# Nanobody variants against a bacterial DUF2835 protein: what each mutation did at the interface

The starting design is a nanobody of 120 residues, and the target is a DUF2835 domain-containing protein from Bacteria (the chain used may be one domain of it). Residues are numbered sequentially along each chain, not by an antibody scheme.

Target: MEMRQIIVDIYISADEYLNVYRGSAKSVSAVSRDGLRVQFPASILQRFVTREGIRGSFVITFDDANKFQSIEQLA

Starting nanobody: QVQLQESGGGLVQPGGSLRLSCAASGSISSINNMGWYRQTPGNQRELVATINSRGRPNYADSLKGRFTISRENAENTVYLQMNSLKPEDTAIYYCKYLELIGYRQVETYWGQGTQVTVSS

The two are predicted to dock like this:
């Protein structure tokens, strides 16, 4: 089975990240550019956090069992 | 189509340095991400470092500080400077090229891999 890739655009302000996601088990909900609603642990975005929060376009890769494989920031 | 040319691997002593390069050619999208993953026998490829077309780097947490990724804008070439190399850094290092075409089409290309061996 091939890997599945989706693109999500994420805009979480620095204040929202600190107040909602930091140190929590919460999930992020997003709609992909294909219109697919997805939910994933906020922890996979942790390495992309800056002073401006989390802002960018990301490719998330899943395997054929919908297991997370990778996330990369395109823009 | 995108072609990747990797170079810079080899045998080095512990504490040494190597610089890997990966040049992307062909139909290059203006929105892309390039970087390095590495693999040891029997294990999955693991992230080392990436850098997007705007020059924003990102590193695996365990490797931050010893490895530096950089990008040459004019040639779509990325470099991985690996310092203070340890035997556990021994692996095949693969260049990965990831690009956005249009609004939502993602394409992924892998290089052939280059062996890095850290041994006395």
């Amino acid at each position: 089975m091939e890997m599945r890739q989706i693109i999500v655009d994420i805009y979480i302000s620095a204040d929202e990240y600190l107040n909602v996601y930091r140190g929590s088990a919460k999930s992020v909900s997003a709609v992909s550019r294909d219109g697919l609603r997805v939910q994933f642990p906020a922890s996979i975005l942790q390495r992309f956090v800056t002073r401006e929060g989390i802002r960018g376009s990301f490719v998330i890769t899943f395997d054929d069992a919908n297991k997370f494989q990778s996330i990369e920031q395109l823009a | 189509q995108v072609q990747l040319q990797e170079s810079g691997g080899g045998l080095v002593q512990p504490g040494g340095s190597l610089r890997l390069s990966c040049a992307a050619s062909g139909s290059i999208s203006s929105i892309n991400n390039m970087g390095w993953y590495r693999q040891t026998p029997g294990n999955q490829r693991e992230l080392v470092a990436t850098i997007n077309s705007r020059g924003r780097p990102n590193y695996a947490d365990s490797l931050k500080g010893r490895f530096t990724i950089s990008r040459e804008n004019a040639e779509n070439t990325v470099y991985l400077q690996m310092n203070s190399l340890k035997p556990e850094d021994t692996a095949i290092y693969y260049c990965k090229y990831l690009e956005l075409i249009g609004y939502r089409q993602v394409e992924t290309y892998w290089g052939q891999g280059t062996q890095v061996t850290v041994s006395s």

The binder sat mainly against the target strand running from Gln69 to Ala75, and reached neighbouring strands, the helix residues Arg47 and Phe48, and the loop at Arg33 and Asp34. From CDR1, Ile31 lay against the target's Leu74 and Asn33 hydrogen-bonded to the backbone of Gln73. From CDR2, Arg56 and Asn58 covered Gln73, Arg47 and Phe48. In CDR3, Leu98 and Val106 filled a greasy area around the target's Val59 and Ile7, Tyr103 lay on Arg33, Arg104 formed a salt bridge with Asp34, and Thr108 hydrogen-bonded to Gln5.

Whenever I mention an effect on binding, I mean a computed prediction; the structures are computed too, and nothing here was measured.

## 1. G102S/R104D

Both mutations were in CDR3. Binding-wise, the G102S/R104D variant was predicted to be improved, and it became the new baseline.

Residue 102 had no steady contact with the target as glycine and gained none as serine. Position 104 changed character: Arg104 had paired with the target's Asp34, while Asp104 lay against both Arg33 and Asp34. An acidic side chain may suit Arg33, although it also sits near the like-charged Asp34, so the reason is not clear-cut. The two mutations were not tested apart.

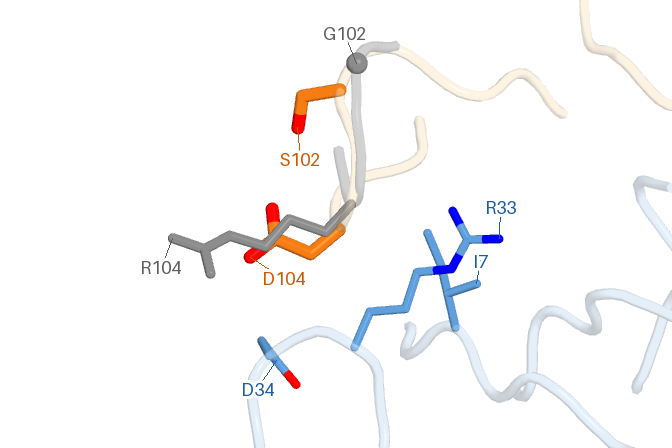
Close-up of R104D and G102S, with the old side chains in gray, the new ones in orange and the target's Ile7, Arg33 and Asp34 in blue. In every panel, a dashed line is a polar contact in that particular model; only those that persist from model to model count as bonds in the text.

## 2. I28L/N33T

This variant altered the binder at two CDR1 positions. Its predicted grip on the target was kept about as it was, so the baseline did not change.

Residue 28 touched nothing steadily before or after. Thr33 kept the hydrogen bond that Asn33 had made to the backbone of the target's Gln73, which plausibly explains the small effect: both side chains are polar and can hydrogen-bond. Elsewhere, the binder's Lys96 gained a salt bridge with Glu72, while Thr50 and Asn52 lost hydrogen bonds and Leu98 lost its packing on Leu74.

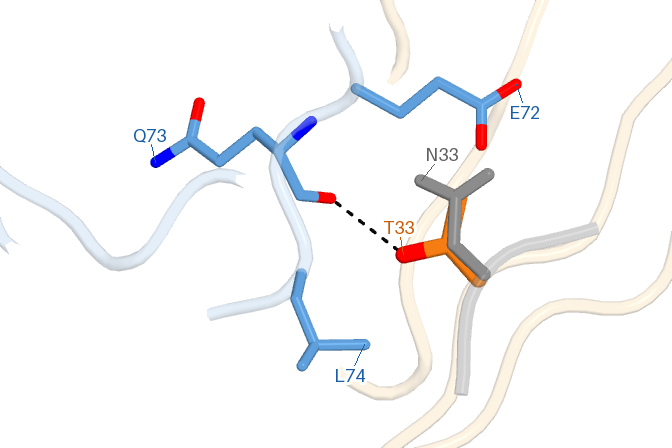
Close-up of N33T with the target's Glu72, Gln73 and Leu74.

## 3. I31F/L98I

One mutation was in CDR1 and the other in CDR3. Relative to the baseline, I31F/L98I was predicted to disfavor complex formation with the target, and it was not carried forward.

At position 31, the contact with the target's Leu74 was marginal in the baseline and stayed marginal with phenylalanine. At 98, leucine had covered Val59, Glu72 and Leu74; isoleucine kept the first two and lost Leu74. Asn52 also lost its hydrogen bond to the backbone of Leu74. Isoleucine is as greasy as leucine but shaped differently, so a poorer fit at 98 is a reasonable guess.

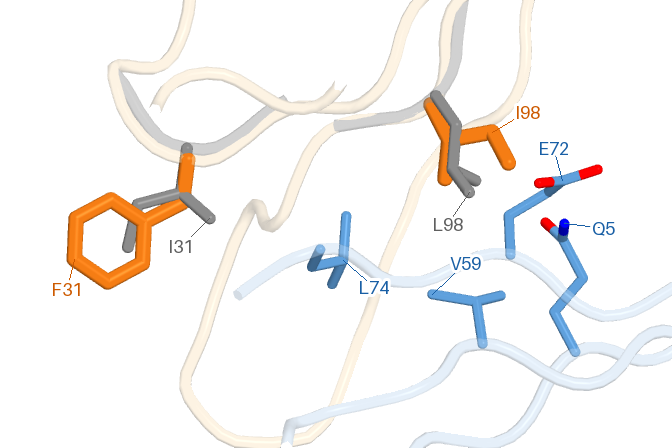
Close-up of L98I and I31F with the target's Gln5, Val59, Glu72 and Leu74.

## 4. N32Y/N33T/R56G/Y103L

These mutations covered CDR1 (32 and 33), CDR2 (56) and CDR3 (103). Once they were introduced, the interaction between binder and target was predicted to weaken greatly, and the baseline stayed in place.

In the baseline, Asn32 only grazed Leu74, Asn33 hydrogen-bonded to the backbone of Gln73, Arg56 packed against Gln73, and Tyr103 lay on Arg33 while its backbone hydrogen-bonded there. The modelled complex was too uncertain to show what replaced those contacts. Glycine at 56 and leucine at 103 do remove a long side chain and an aromatic ring that had been in use, which may have contributed.

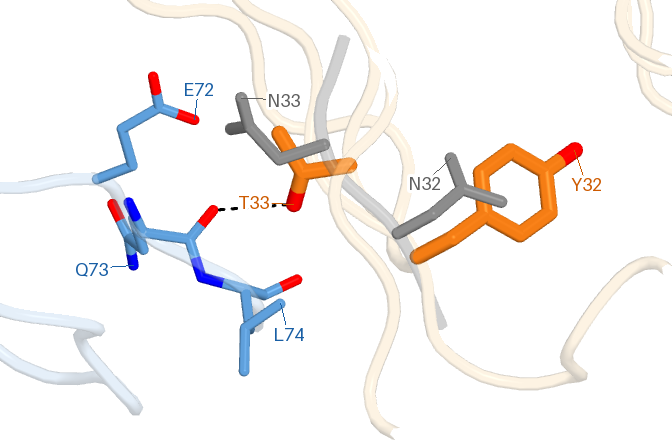
Close-up of N33T and N32Y with the target's Glu72, Gln73 and Leu74.

## 5. R56Q/V106H

Here a CDR2 and a CDR3 residue changed. Modeling suggested that, upon R56Q/V106H, the binder lost much of its affinity for the target, so the baseline was retained.

Arg56 had packed on the target's Gln73; Gln56 made no steady contact. Val106 had been buried against Gln5, Ile7 and Val59, whereas His106 turned up against Leu18 with a hydrogen bond to Arg22, because the whole binder had adopted a different pose. A polar histidine probably suits the greasy Ile7 and Val59 less well than valine does.

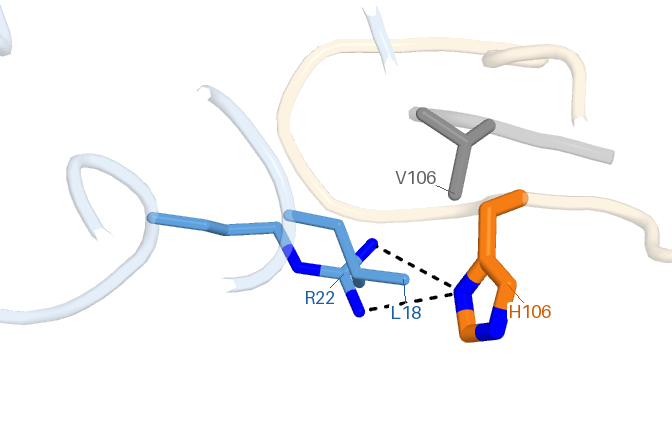
Close-up of V106H, with the old binder laid onto the new pose, and the target's Leu18 and Arg22.

## 6. N33H/N58M/Y59D/V106N

This set spanned CDR1 (33), CDR2 (58 and 59) and CDR3 (106). Binding-wise, the variant was predicted to be severely impaired, and none of it was kept.

The baseline residues had distinct jobs: Asn33 held the backbone of Gln73, Asn58 hydrogen-bonded to Arg47 and packed on Arg47 and Phe48, Tyr59 just brushed Arg47, and Val106 packed on Gln5, Ile7 and Val59. No reliable arrangement emerged for the replacements. Polar asparagine at 106 would be expected to suit that greasy spot poorly, but four simultaneous mutations cannot be untangled.

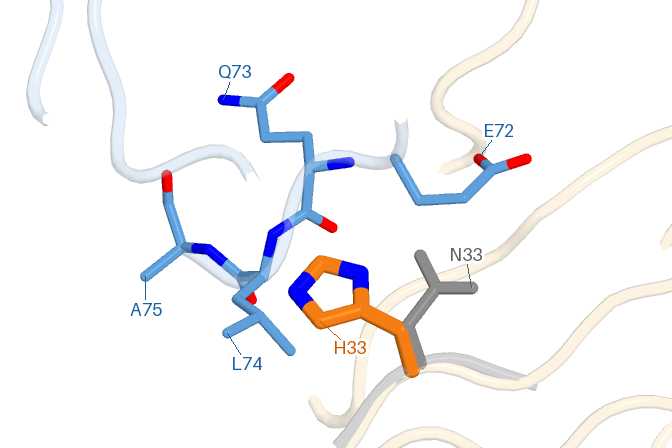
Close-up of N33H, with the variant laid onto the earlier design's pose, and the target's Glu72, Gln73, Leu74 and Ala75.

## 7. G55R/R56Y/E99Q/T108V

Two of these mutations were in CDR2 (55 and 56) and two in CDR3 (99 and 108). The binder's grip on the target was predicted to be tightened, and all four were carried into the new baseline.

Neither Arg55 nor Gln99 made a steady contact, and the residues they replaced had made none either. Tyr56 gave up the packing of Arg56 on Gln73. Val108 exchanged Thr108's hydrogen bond to Gln5 for packing on the same residue. Around them, Asn52 now packed on Leu74 and Lys96 formed a salt bridge with Glu72, while Thr50 lost its contacts with Glu72. The contacts do not reveal which mutation mattered.

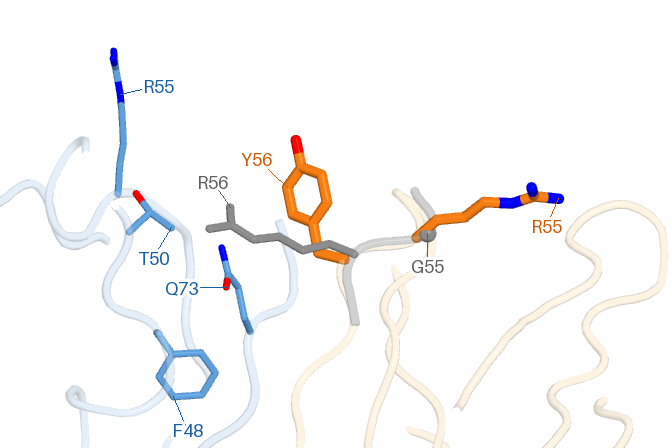
Close-up of R56Y and G55R with the target's Phe48, Thr50, Arg55 and Gln73.

## 8. Y59W/L98Y

The mutations were in CDR2 and CDR3. Relative to the baseline, Y59W/L98Y was predicted to disfavor complex formation with the target strongly, and it was dropped.

Trp59 only skimmed Arg47, just as Tyr59 had. Tyr98 looked good in isolation: it covered Val59, Glu72 and Leu74 as Leu98 had, and added a hydrogen bond to Glu72. Yet Asn52, Asn58 and Lys96 each lost a hydrogen bond, and Asp104 came close to the like-charged Asp34. The bulkier tyrosine may have disturbed its surroundings, so a new local contact need not be a net gain.

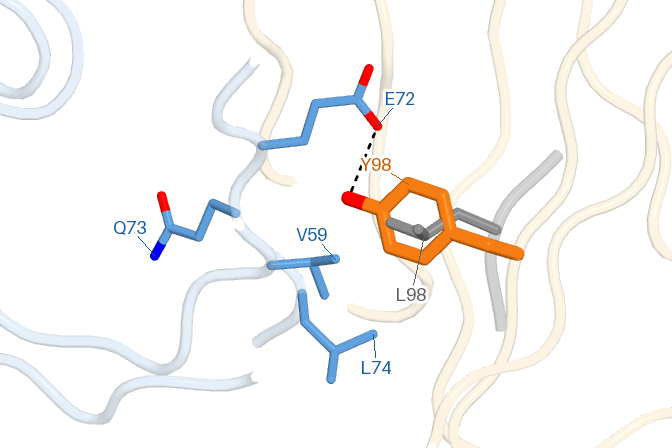
Close-up of L98Y with the target's Val59, Glu72, Gln73 and Leu74.

## 9. I31F/N52F/L100I/V108P

All three CDRs were touched: 31 in CDR1, 52 in CDR2, and 100 and 108 in CDR3. Once these mutations were introduced, the interaction between binder and target was predicted to weaken greatly, and the baseline stood.

Ile31, Asn52 and Leu100 had all packed on the target's Leu74, with Asn52 also hydrogen-bonding to its backbone, and Val108 had packed on Gln5. The variant's own contacts could not be read with confidence. Changing three neighbours of Leu74 at once may have upset the packing there, but no single mutation can be blamed.

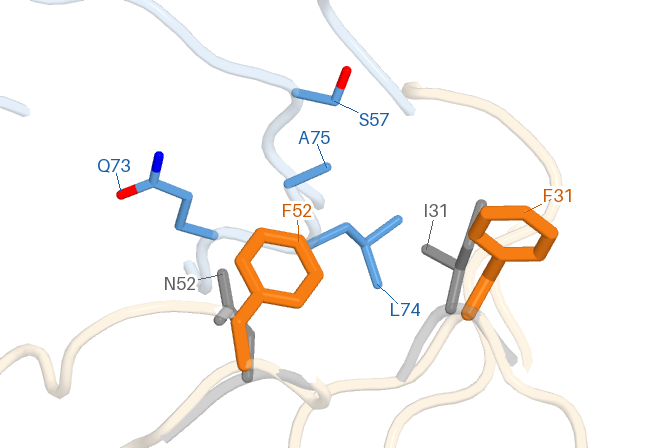
Close-up of N52F and I31F, with the variant laid onto the earlier design's pose, and the target's Ser57, Gln73, Leu74 and Ala75.

## 10. I31P/N52S/D104E/V108A

These mutations again spread over CDR1 (31), CDR2 (52) and CDR3 (104 and 108). Modeling suggested that the binder lost much of its affinity for the target, and the baseline was left alone.

Pro31 still packed on Leu74 and reached Ala75, and Glu104 stayed against Arg33 and Asp34. The losses were elsewhere: Ser52 only grazed Gln73 and Leu74 where Asn52 had packed and hydrogen-bonded, and Ala108 hardly met Gln5. Lys96 lost its hydrogen bond to Ser70, and Leu98 its packing on Leu74. Serine and alanine are smaller than the residues they replaced, which fits the thinner contact.

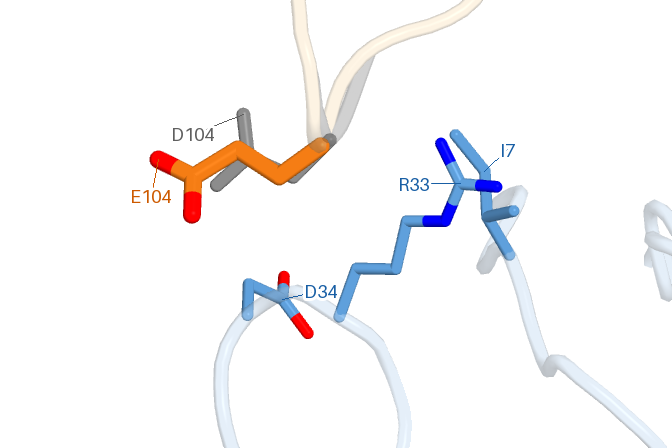
Close-up of D104E with the target's Ile7, Arg33 and Asp34.

## 11. I31Y/N58R

One CDR1 and one CDR2 residue changed. Binding-wise, the I31Y/N58R variant was predicted to be badly impaired, and it was set aside.

Tyr31 made only slight contact with Leu74, where Ile31 had packed. Asn58 had hydrogen-bonded to Arg47 and packed on Arg47 and Phe48; Arg58 kept Phe48 and found a hydrogen bond to Gln73, but let go of Arg47. Two positively charged arginines would be expected to repel each other. Framework Leu47 lost its packing on Arg47 as well.

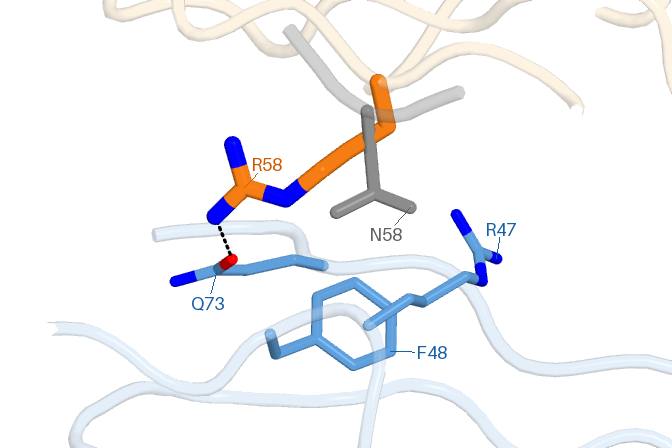
Close-up of N58R with the target's Arg47, Phe48 and Gln73.

## 12. N33T/N58D

The same two loops were involved, at 33 in CDR1 and 58 in CDR2. The binder's grip on the target was predicted to be tightened by N33T/N58D, and both mutations joined the baseline.

Thr33 preserved the hydrogen bond to the backbone of Gln73 but lost Asn33's packing on Glu72. Asp58 replaced asparagine's hydrogen bonds with a salt bridge to Arg47 and still packed on Phe48. Opposite charges at 58 and Arg47 offer a plausible reason for the gain, though N33T was present too. Leu98 lost its contact with Leu74 along the way.

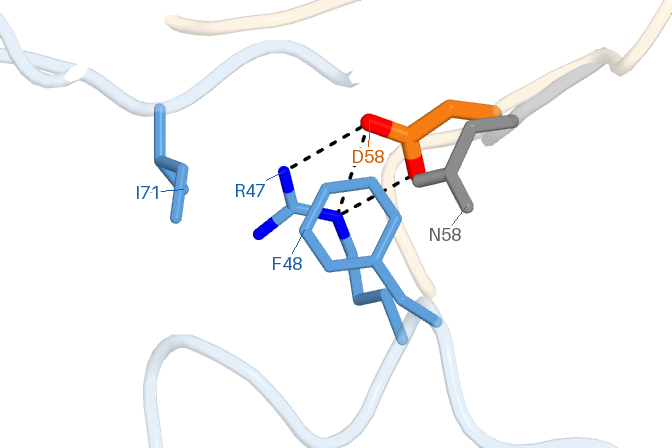
Close-up of N58D with the target's Arg47, Phe48 and Ile71.

## 13. T50I/K96S

Residue 50 is in CDR2 and 96 in CDR3. Relative to the baseline, T50I/K96S was predicted to disfavor complex formation with the target strongly, so neither mutation was adopted.

Thr50 had barely met Glu72. Lys96 had done more, with a hydrogen bond to Ser70 and a salt bridge to Glu72. The variant's pose was too uncertain to read, but serine carries no charge to pair with Glu72, a likely cost.

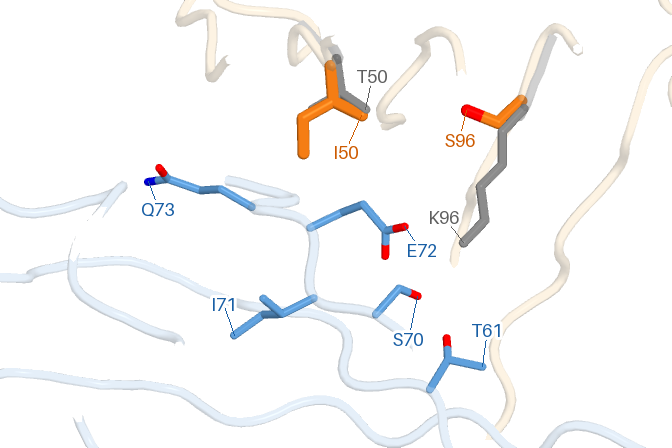
Close-up of K96S and T50I, with the variant laid onto the earlier design's pose, and the target's Thr61, Ser70, Ile71, Glu72 and Gln73.

## 14. N32H/D104E

This pair combined a CDR1 and a CDR3 mutation. Once it was introduced, the interaction between binder and target was predicted to weaken, and the baseline held.

His32 grazed Leu74 as Asn32 had, and Glu104 lay on Arg33 and Asp34 as Asp104 had. Asn52 lost its packing on Leu74, while Thr33 and Asp58 gained contacts with Glu72 and Arg47. These changes do not explain the result; glutamate's extra length may simply fit less well.

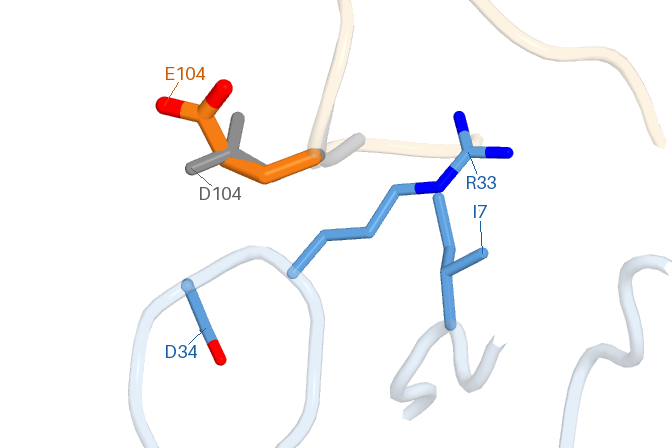
Close-up of D104E with the target's Ile7, Arg33 and Asp34.

## 15. L100Q/Y103V

Both mutations were in CDR3. Modeling suggested that, upon L100Q/Y103V, the binder lost much of its affinity for the target, and the baseline was unchanged.

Gln100 still packed on Leu74 and also met Ile7, but it put a polar side chain against greasy neighbours. Val103 kept the backbone hydrogen bond to Arg33, which does not depend on the side chain, but lost the tyrosine ring's packing there. Either change could plausibly have hurt. Lys96 also lost its hydrogen bond to Ser70.

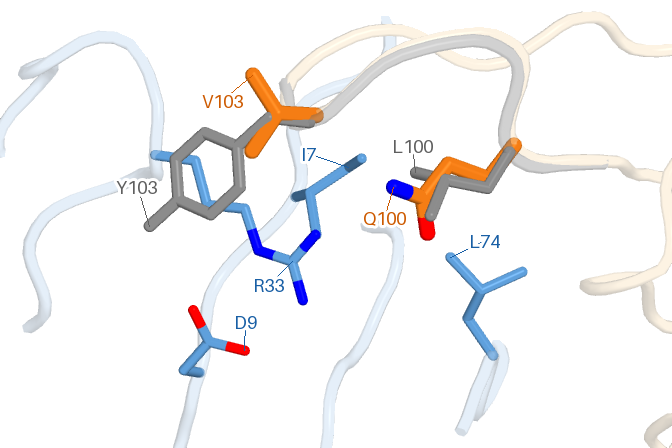
Close-up of L100Q and Y103V with the target's Ile7, Asp9, Arg33 and Leu74.

## 16. I31V/L98V

Two greasy residues, in CDR1 and CDR3, were each swapped for valine. Binding-wise, the I31V/L98V variant was predicted to be impaired, and the baseline remained.

Val31 still packed on Leu74. Val98 kept Val59 but lost the contact Leu98 had made with Glu72, and Leu100 came away from Leu74, while Asp58 gained packing on Arg47. Valine is smaller than either original residue, so less surface was probably covered.

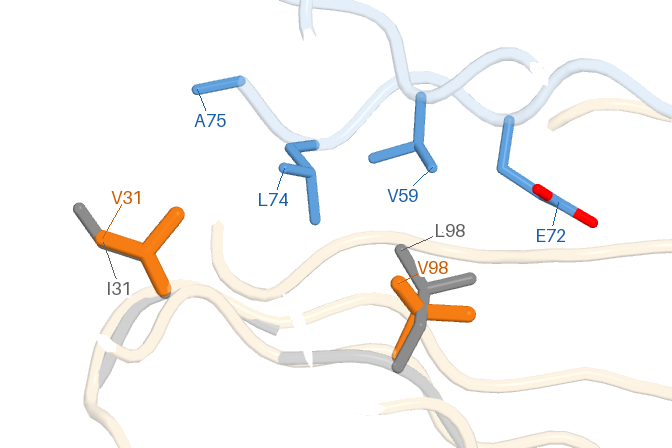
Close-up of L98V and I31V with the target's Val59, Glu72, Leu74 and Ala75.

## 17. T33N/Y56K/D58I/Y103G

This variant changed CDR1 (33), CDR2 (56 and 58) and CDR3 (103). The binder's grip on the target was predicted to be greatly loosened, and the baseline was kept.

Asn33 made the same hydrogen bond to the backbone of Gln73 as Thr33, and Lys56 gained one to Gln73, which Tyr56 had hardly touched. Against that, Ile58 packed on Arg47 and Phe48 but could not form the salt bridge, and Gly103 kept only the backbone hydrogen bond to Arg33. The pose shifted, and Asp104 lost Arg33 and Asp34. Losing the charge at 58 and the ring at 103 may both have counted.

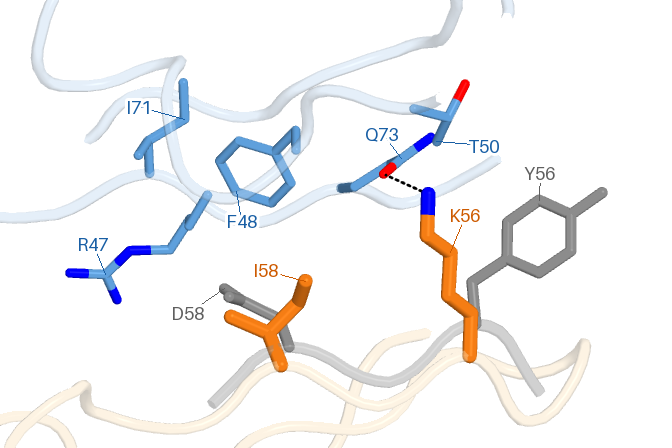
Close-up of D58I and Y56K with the target's Arg47, Phe48, Thr50, Ile71 and Gln73.

## 18. T33L/D58Y/Y59S/V108L

The mutations were in CDR1 (33), CDR2 (58 and 59) and CDR3 (108). Relative to the baseline, this variant was predicted to disfavor complex formation with the target strongly, and it was not adopted.

Leu33 packed on Glu72 but cannot hydrogen-bond through its side chain, so the link to the backbone of Gln73 was gone. Tyr58 packed on Arg47 without a salt bridge, Ser59 lost even a slight touch on Arg47, and Leu108 hardly met Gln5. Losing the polar contact at 33 and the charge at 58 probably hurt, but their shares are unknown.

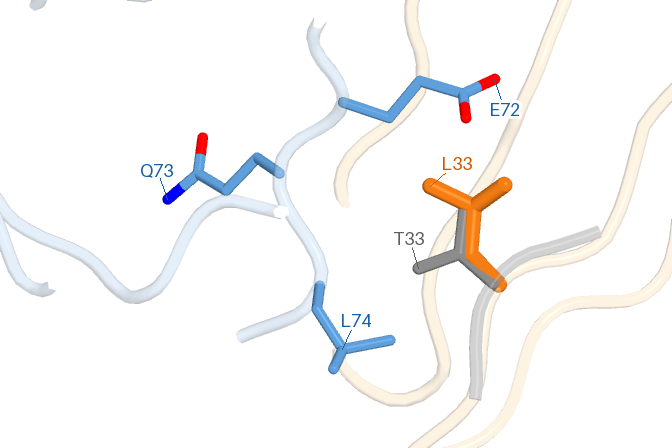
Close-up of T33L with the target's Glu72, Gln73 and Leu74.

## The best design and what this target wants

The best design was the baseline set by N33T/N58D. It also carried G55R, R56Y, E99Q, G102S, R104D and T108V, and was predicted to bind far better than the start.

Final nanobody: QVQLQESGGGLVQPGGSLRLSCAASGSISSINTMGWYRQTPGNQRELVATINSRRYPDYADSLKGRFTISRENAENTVYLQMNSLKPEDTAIYYCKYLQLISYDQVEVYWGQGTQVTVSS

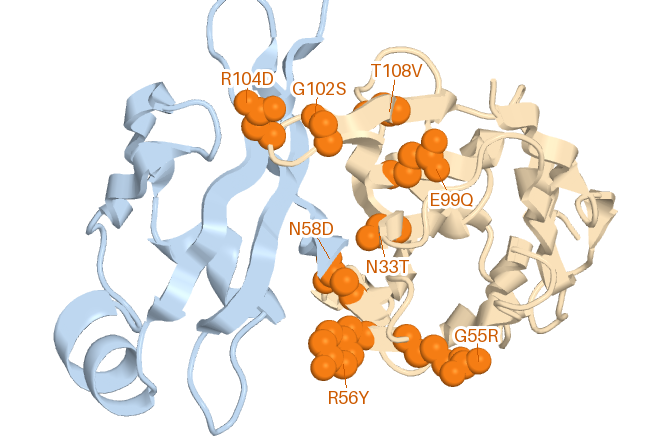
The whole final complex, with the target in pale blue, the binder in pale orange and the side chains that differ from the start as orange spheres.

The predictions favor a binder that meets this target with a greasy centre and well-placed charges around it. Leucine at 98 and 100, isoleucine at 31 and valine at 106 serve the centre, near the target's Leu74, Val59 and Ile7. Every replacement tried at these positions was in a variant that ranked lower, including close relatives such as valine at 31 and 98, so similar greasiness alone does not seem to be enough. Polar residues at 100 and 106 look especially doubtful.

Around that centre, the side chains should complement the target's charges. An acid at 58 suits Arg47, whereas arginine there is best avoided. Lysine at 96 suits Glu72. At 104, aspartate looks preferable to glutamate, which appeared in two weaker variants, though always with other mutations. Tyrosine at 103 is worth keeping for its packing on Arg33; leucine, valine and glycine all came with large predicted losses.

Position 33 wants a small polar side chain that can reach the backbone of Gln73: threonine and asparagine both did so, while leucine did not. Asparagine at 52 and valine at 108 are also sensible to keep, since their replacements appeared only in much weaker variants. Position 56 gives no clear rule. Most of these mutations were tested in groups, so the lessons are leads to test one at a time.